# Side-chain recognition between a nanobody and ThiS

The target was ThiS from Burkholderiales, a small sulfur-carrier protein of thiamine biosynthesis. Its binding site spanned strands, a helix and adjoining loops, mixing nonpolar and polar side chains.

Target sequence: MSTHIQIFLDDQALSLPAPLSLADLLQAHQRAPESVATALNGMFVAREARAQTQLAHGDAVLLFKAIVGG

Starting nanobody sequence: QVQLQESGGGLVQAGGSLRLSCAASGNTSNIVWMGWYRQAPGKERELVAGIWGGGTIGYADSVKGRFTISRDNAKNTVYLQMNSLKPEDTAVYYCAVDVLLPSLGGLPYDYWGQGTQVTVSS

Residues are numbered sequentially along each chain, without an antibody numbering scheme. Target residues are identified as such, and all others belong to the binder. Each design was made from the best design so far and compared with it. All structures and outcomes were computed, and none was checked by experiment.

## 1. T56V/G105L

T56 in CDR2 lay against target P19 and hydrogen-bonded to target D24, while G105 in CDR3 grazed target Q12. The pair was computed to be unfavorable and was dropped. No reliable pose emerged. Valine lacks threonine's hydroxyl, so a lost bond may have contributed, as may leucine's bulk.

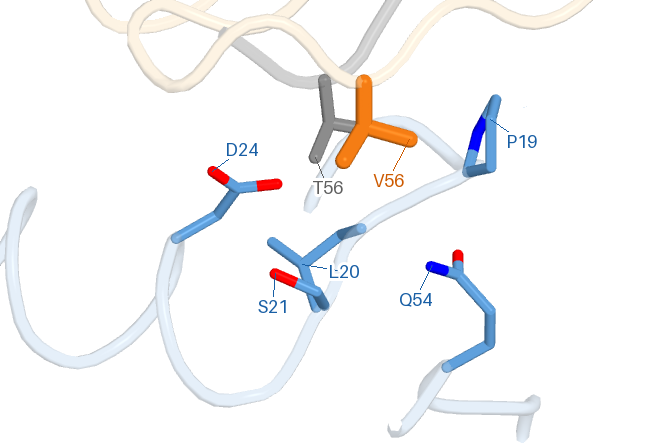
T56V near target P19 and D24, with the old side chain gray, the new one orange and target residues blue. These views use one predicted model apiece and draw its polar contacts as dashes; the text goes by what most predictions agree on, which may be fewer bonds.

## 2. D98E/L100F

In CDR3, D98 rested on target P17, and L100 on target A28 and H29. Predicted affinity was higher, making this the best design so far. E98 added a hydrogen bond to target H4, and F100 reached target L16, both keeping the earlier contacts. Greater reach plausibly helped, though neither substitution could be credited alone.

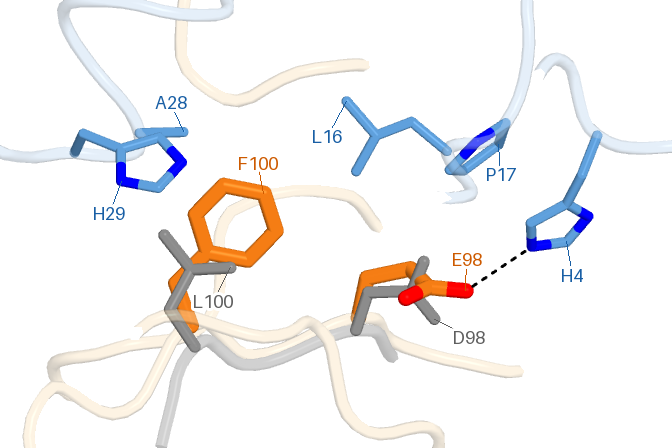
D98E/L100F with target H4, L16, P17, A28 and H29.

## 3. G54M/L107F

G54 in CDR2 skimmed target D24 and Q27, and L107 in CDR3 leaned on target Q12. Computed binding went down, and the pair was discarded. M54 met target A23, D24 and Q27, hydrogen-bonding to the last through backbone. However, F107 only brushed target Q12 and A13, and F100 left target L16. The CDR3 losses may have outweighed the new contacts.

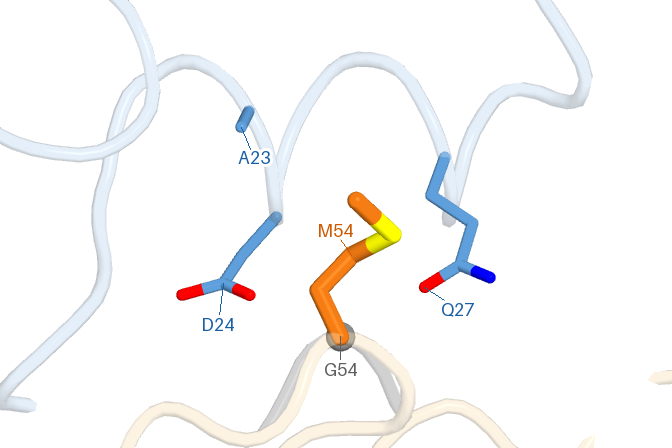
G54M with target A23, D24 and Q27.

## 4. E98T

E98 hydrogen-bonded to target H4 and touched target P17. Predicted affinity was essentially unchanged, so glutamate stayed. The shorter threonine lost the bond and hardly reached the proline, while N30 in CDR1 lost its bond to target Q30. Apparently these bonds were dispensable here.

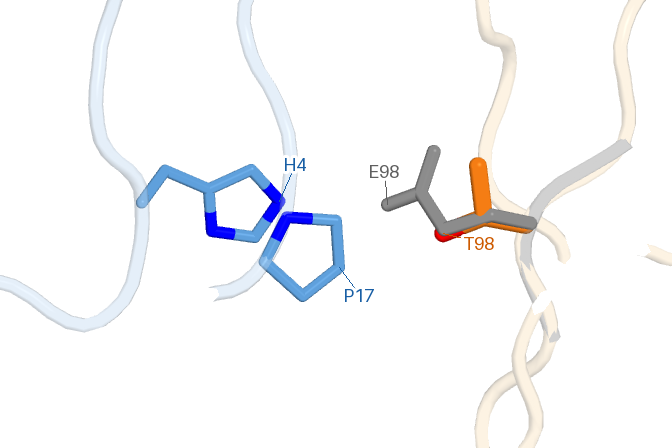
E98T with target H4 and P17.

## 5. G105D

G105 now made a backbone hydrogen bond to target Q12. The substitution was computed to be neutral and was not kept. D105 preserved the bond, as suits an interaction needing no particular side chain. F100 traded target L16 for target L14, and P102 met target H29, without net benefit.

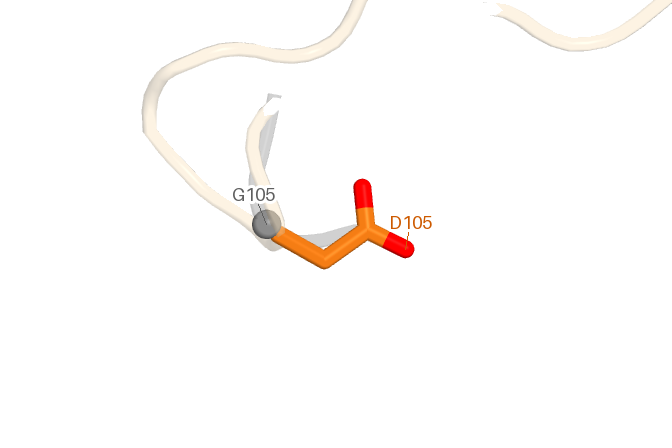
G105D, with no target residue close enough to be drawn.

## 6. E98T/G106R

E98 engaged target H4 and P17, while G106 in CDR3 lightly touched target Q12, L14 and H29. Computed binding held level, and neither substitution was retained. T98 again gave up its hydrogen bond, but R106 settled against target H29. Framework Y37 bonded to target T3, and D110 in CDR3 to target H4. Gains and losses may have balanced.

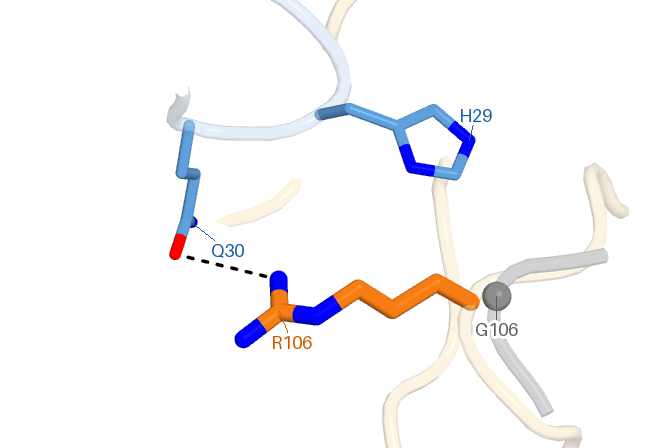
G106R with target H29 and Q30.

## 7. G106D/P108Y

G106 had only glancing contacts with target Q12, L14 and H29, and P108 in CDR3 sat on target L16. The pair was predicted to stabilize the complex, giving a new best design so far.

Y108 covered target L14, L16 and H29 and hydrogen-bonded to the histidine. D106 also touched that histidine and made a backbone hydrogen bond to target Q12. F100 exchanged target L16 for target Q30, and L107 left target Q12. A ring with a hydroxyl seemed well suited to leucines beside a histidine, although this design did not separate the two substitutions.

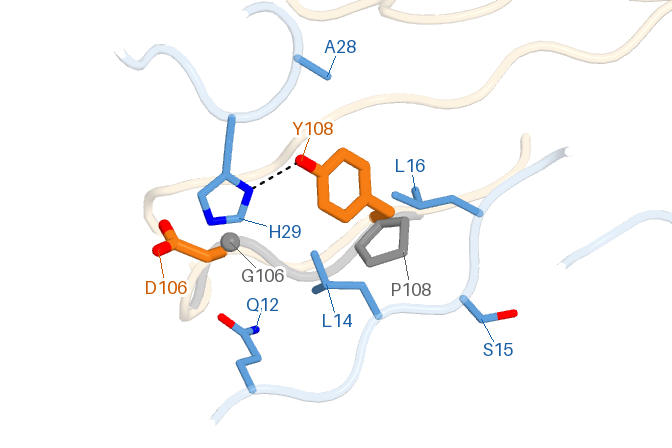
G106D/P108Y with target Q12, L14, L16, A28 and H29.

## 8. G54R/D106Y

G54 grazed target D24 and Q27, while D106 had its backbone bond to target Q12 and contact with target H29. Predicted affinity was much lower, and the pair was rejected.

R54 touched target A23, formed a salt bridge with target D24 and made a backbone hydrogen bond to target Q27. Y106 lay against target Q12 and H29, but the backbone bonds from both 105 and 106 disappeared. Disturbing that stretch of CDR3 may have cost more than the salt bridge supplied.

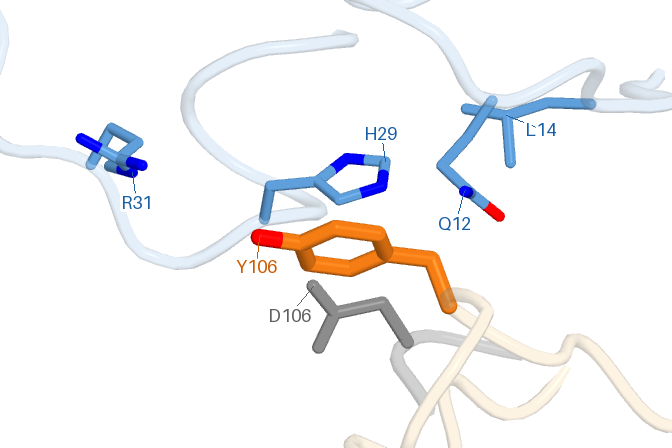
D106Y with target Q12, L14, H29 and R31.

## 9. N30Y/I57A

N30 hydrogen-bonded to target Q30, and I57 in CDR2 just reached target P19. Computed binding fell sharply, so both residues were restored. Y30 lost the bond, and A57 remained marginal. F100 left target A28 and Q30, and D106 kept contact with target Q12 but lost its backbone bond. Since design 4 tolerated losing the N30 bond, wider loop disturbance seemed the likelier cause.

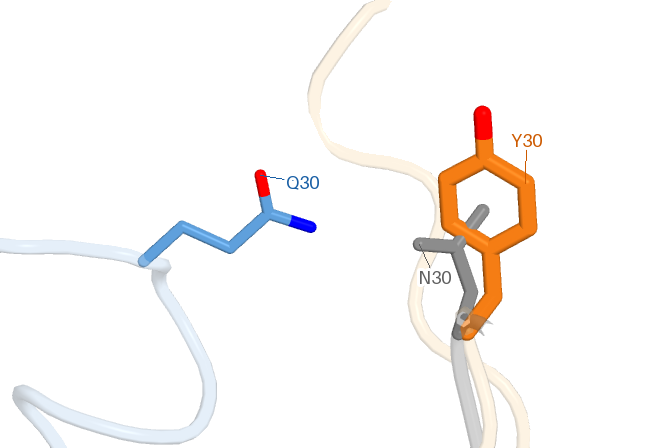
N30Y with target Q30.

## 10. W33F/F100N

W33 in CDR1 rested against target P17, and F100 against target A28, H29 and Q30. These substitutions were computed to be strongly unfavorable and were abandoned. The model could not place the binder with confidence. Both reduced nonpolar surface, which may have weakened packing, but their shares were unresolved.

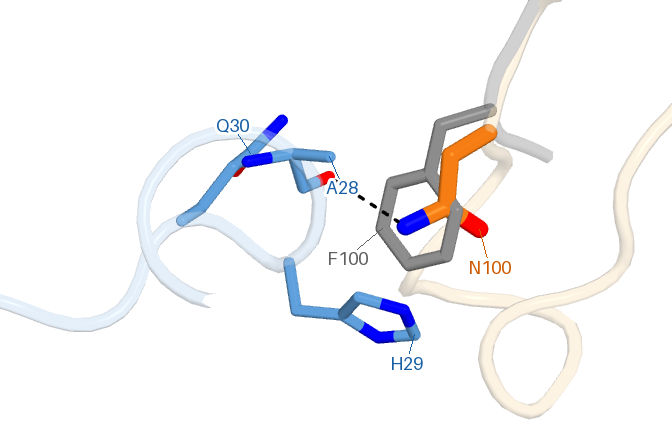
F100N with target A28, H29 and Q30.

## 11. G54Y/G58L

These CDR2 glycines made faint contacts, G54 with target D24 and Q27, and G58 with target P19. The pair was predicted to destabilize the complex greatly and was set aside. No dependable pose was found. The larger side chains may have crowded the interface or restricted the loop's backbone.

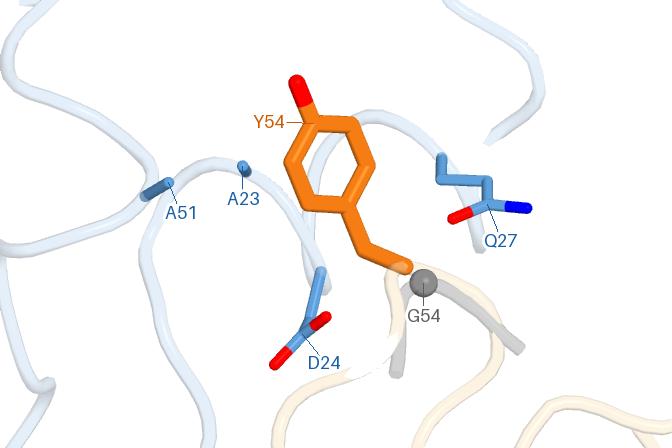
G54Y with target A23, D24, Q27 and A51.

## 12. F100L

F100 spanned target A28, H29 and Q30. Predicted affinity stayed about the same, and phenylalanine remained. L100 kept only target H29, and D106 lost its backbone bond. In possible compensation, G53 in CDR2 gained a backbone bond to target Q27, and T56 met target L20. An aromatic ring thus seemed unnecessary at 100 in this background.

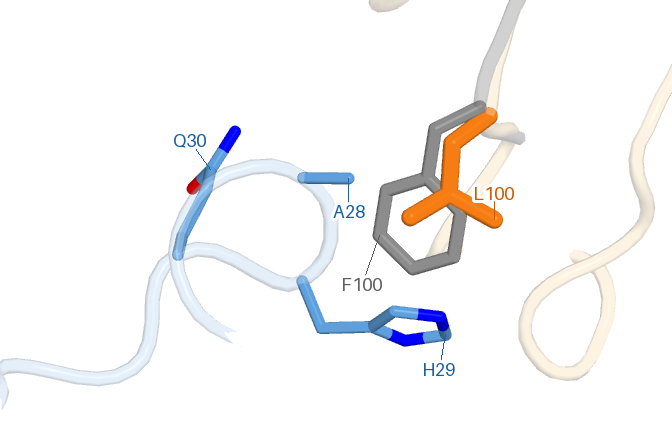
F100L with target A28, H29 and Q30.

## 13. G53T/D106N

G53 skimmed target Q27, while D106 engaged target Q12 through a backbone bond and touched target H29. Computed binding scarcely moved, and the pair was not adopted. T53 made a backbone bond to target Q27, and N106 hydrogen-bonded to target Q12. T56 gained target L20, while F100 lost target A28 and Q30. The result suggested that a negative charge at 106 was not essential.

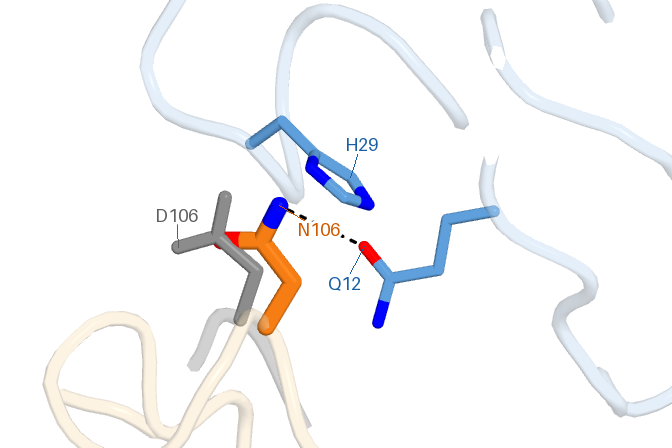
D106N with target Q12 and H29.

## 14. G54S/P102G

G54 lightly contacted target D24 and Q27, as P102 in CDR3 did target Q30. Predicted affinity was far lower, and neither substitution survived. The pose was too uncertain to interpret. Glycine permits unusual backbone angles and proline restricts motion, so either replacement could have altered a loop's shape.

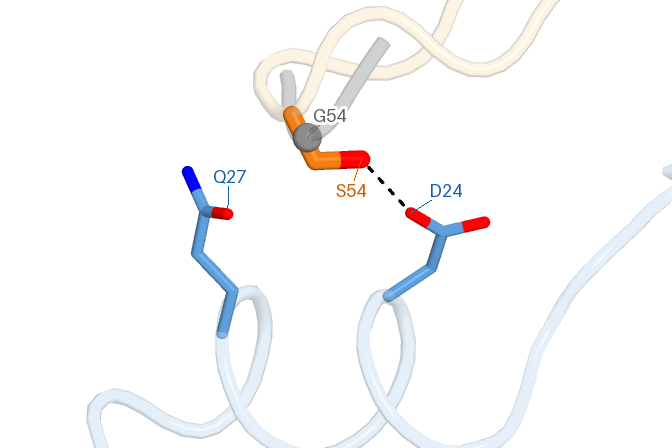
G54S with target D24 and Q27.

## 15. V32L/P102Y

V32 in CDR1 sat against target A28, and P102 brushed target Q30. The combination was computed to be highly unfavorable and was dropped. It yielded no trustworthy pose. Crowding at 32 and loss of proline's rigidity were both possible causes.

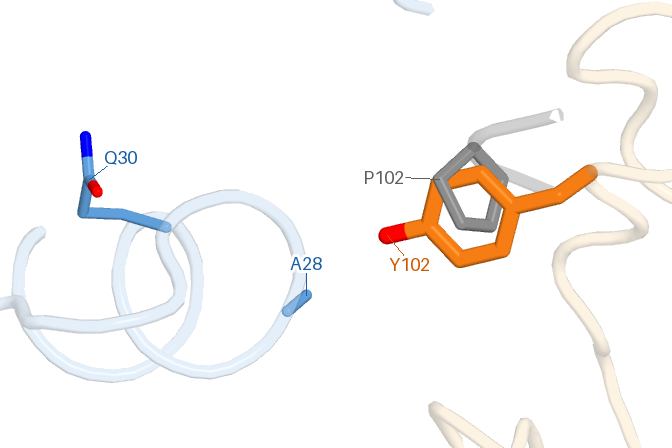
P102Y with target A28 and Q30.

## 16. Y108D

Y108 covered target L14, L16 and H29, with a hydrogen bond to the last. Computed binding went down steeply, so tyrosine stayed. D108 made no lasting target contact. F100 also lost target A28, and D106 lost both target Q12 and H29. A short, charged side chain probably could not cover the leucines or brace neighboring residues. This single substitution marked Y108 as a predicted anchor.

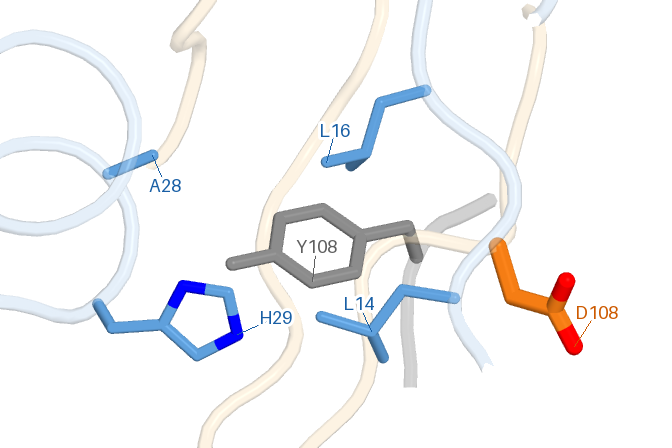
Y108D with target L14, L16, A28 and H29.

## 17. G58N

G58 hardly reached target P19. The substitution was predicted to stabilize the complex, and this became the best design so far. N58 lay against the proline, perhaps filling space that glycine had left empty.

Other contacts shifted too. T56 moved its packing from target P19 to D24, D110 met target H4, and framework W112 met target T3. Framework L47 left target T3, and W52 in CDR2 left target L16. Some benefit may have come from this resettling.

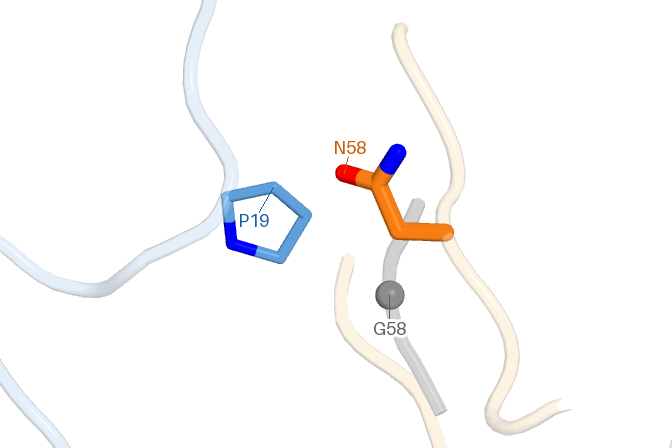
G58N with target P19.

## 18. W33Y/G105F

W33 lay on target P17, and G105 made its backbone bond to target Q12. Predicted affinity was markedly lower, and the pair was discarded. No convincing pose was obtained. A smaller ring at 33 or hydrophobic bulk at 105 may have been responsible, since aspartate had shown that 105 need not be glycine.

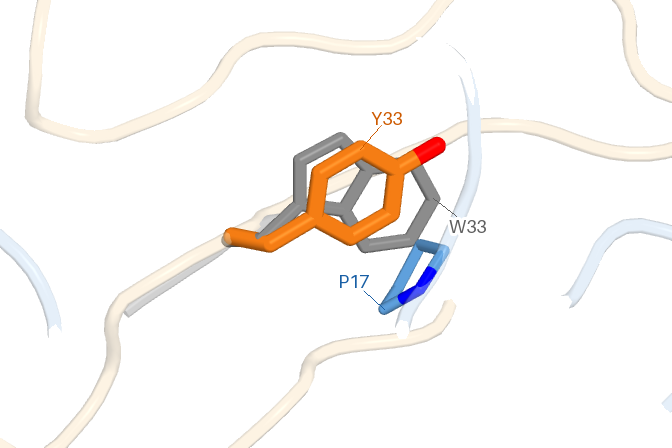
W33Y with target P17.

## 19. V32Y/N58K

V32 touched target A28, and N58 touched target P19. The pair was predicted to destabilize the complex severely and was not kept. Both contacts persisted and Y32 reached target L16, but the binder shifted.

L47 regained target T3, and W52 regained target L16 and a bond to the target P17 backbone. Meanwhile, Y37 lost target T3, W52 lost target A28, and T56 lost packing against target D24. The larger side chains may have forced a poorer overall fit.

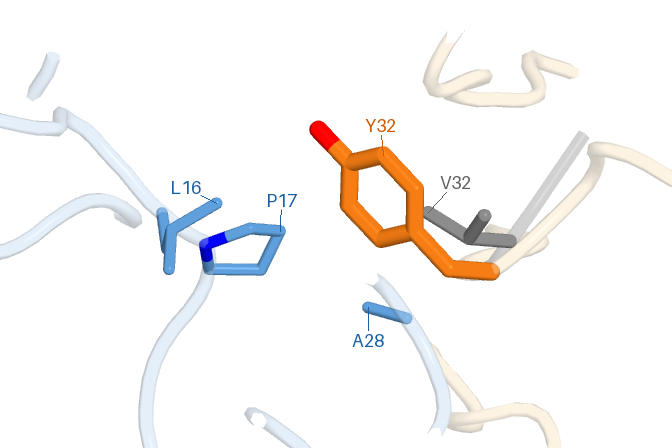
V32Y with target L16, P17 and A28.

## What the target favored

Design 17 was the overall best, carrying G58N/D98E/L100F/G106D/P108Y. Its interface was modelled with confidence, and its predicted affinity was much higher than that of the starting nanobody.

Final sequence: QVQLQESGGGLVQAGGSLRLSCAASGNTSNIVWMGWYRQAPGKERELVAGIWGGGTINYADSVKGRFTISRDNAKNTVYLQMNSLKPEDTAVYYCAVEVFLPSLGDLYYDYWGQGTQVTVSS

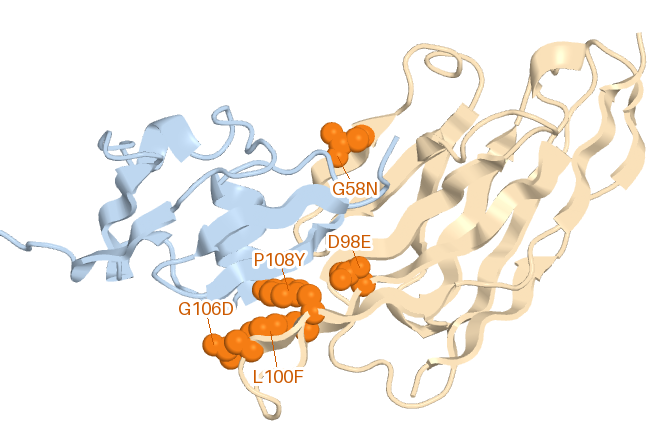
The final complex, with the target pale blue, the binder pale orange and side chains differing from the start as orange spheres.

The predictions most clearly favored tyrosine at 108, covering target L14, L16, A28 and H29 and hydrogen-bonding to the last two. They also favored asparagine over glycine at 58, against target P19. Position 100 accepted phenylalanine or leucine, 98 glutamate or threonine, and 106 aspartate or asparagine, near the backbone bonds to target Q12.

Around these, W33 and W52 covered target P17, with W52 extending to target L20, D24 and A28. T56 bonded to target D24, V32 met target A28, and framework Y37, E44 and W112 reached the target's N-terminal end. None of these was tested alone.

The predictions disfavored aspartate at 108. Designs that enlarged V32, replaced G54, W33 or P102, or placed a large hydrophobe at 105 also had lower computed binding, though each carried a second substitution. Overall, the models favored well-fitted packing with preserved loop geometry, and extra contacts alone did not ensure a gain.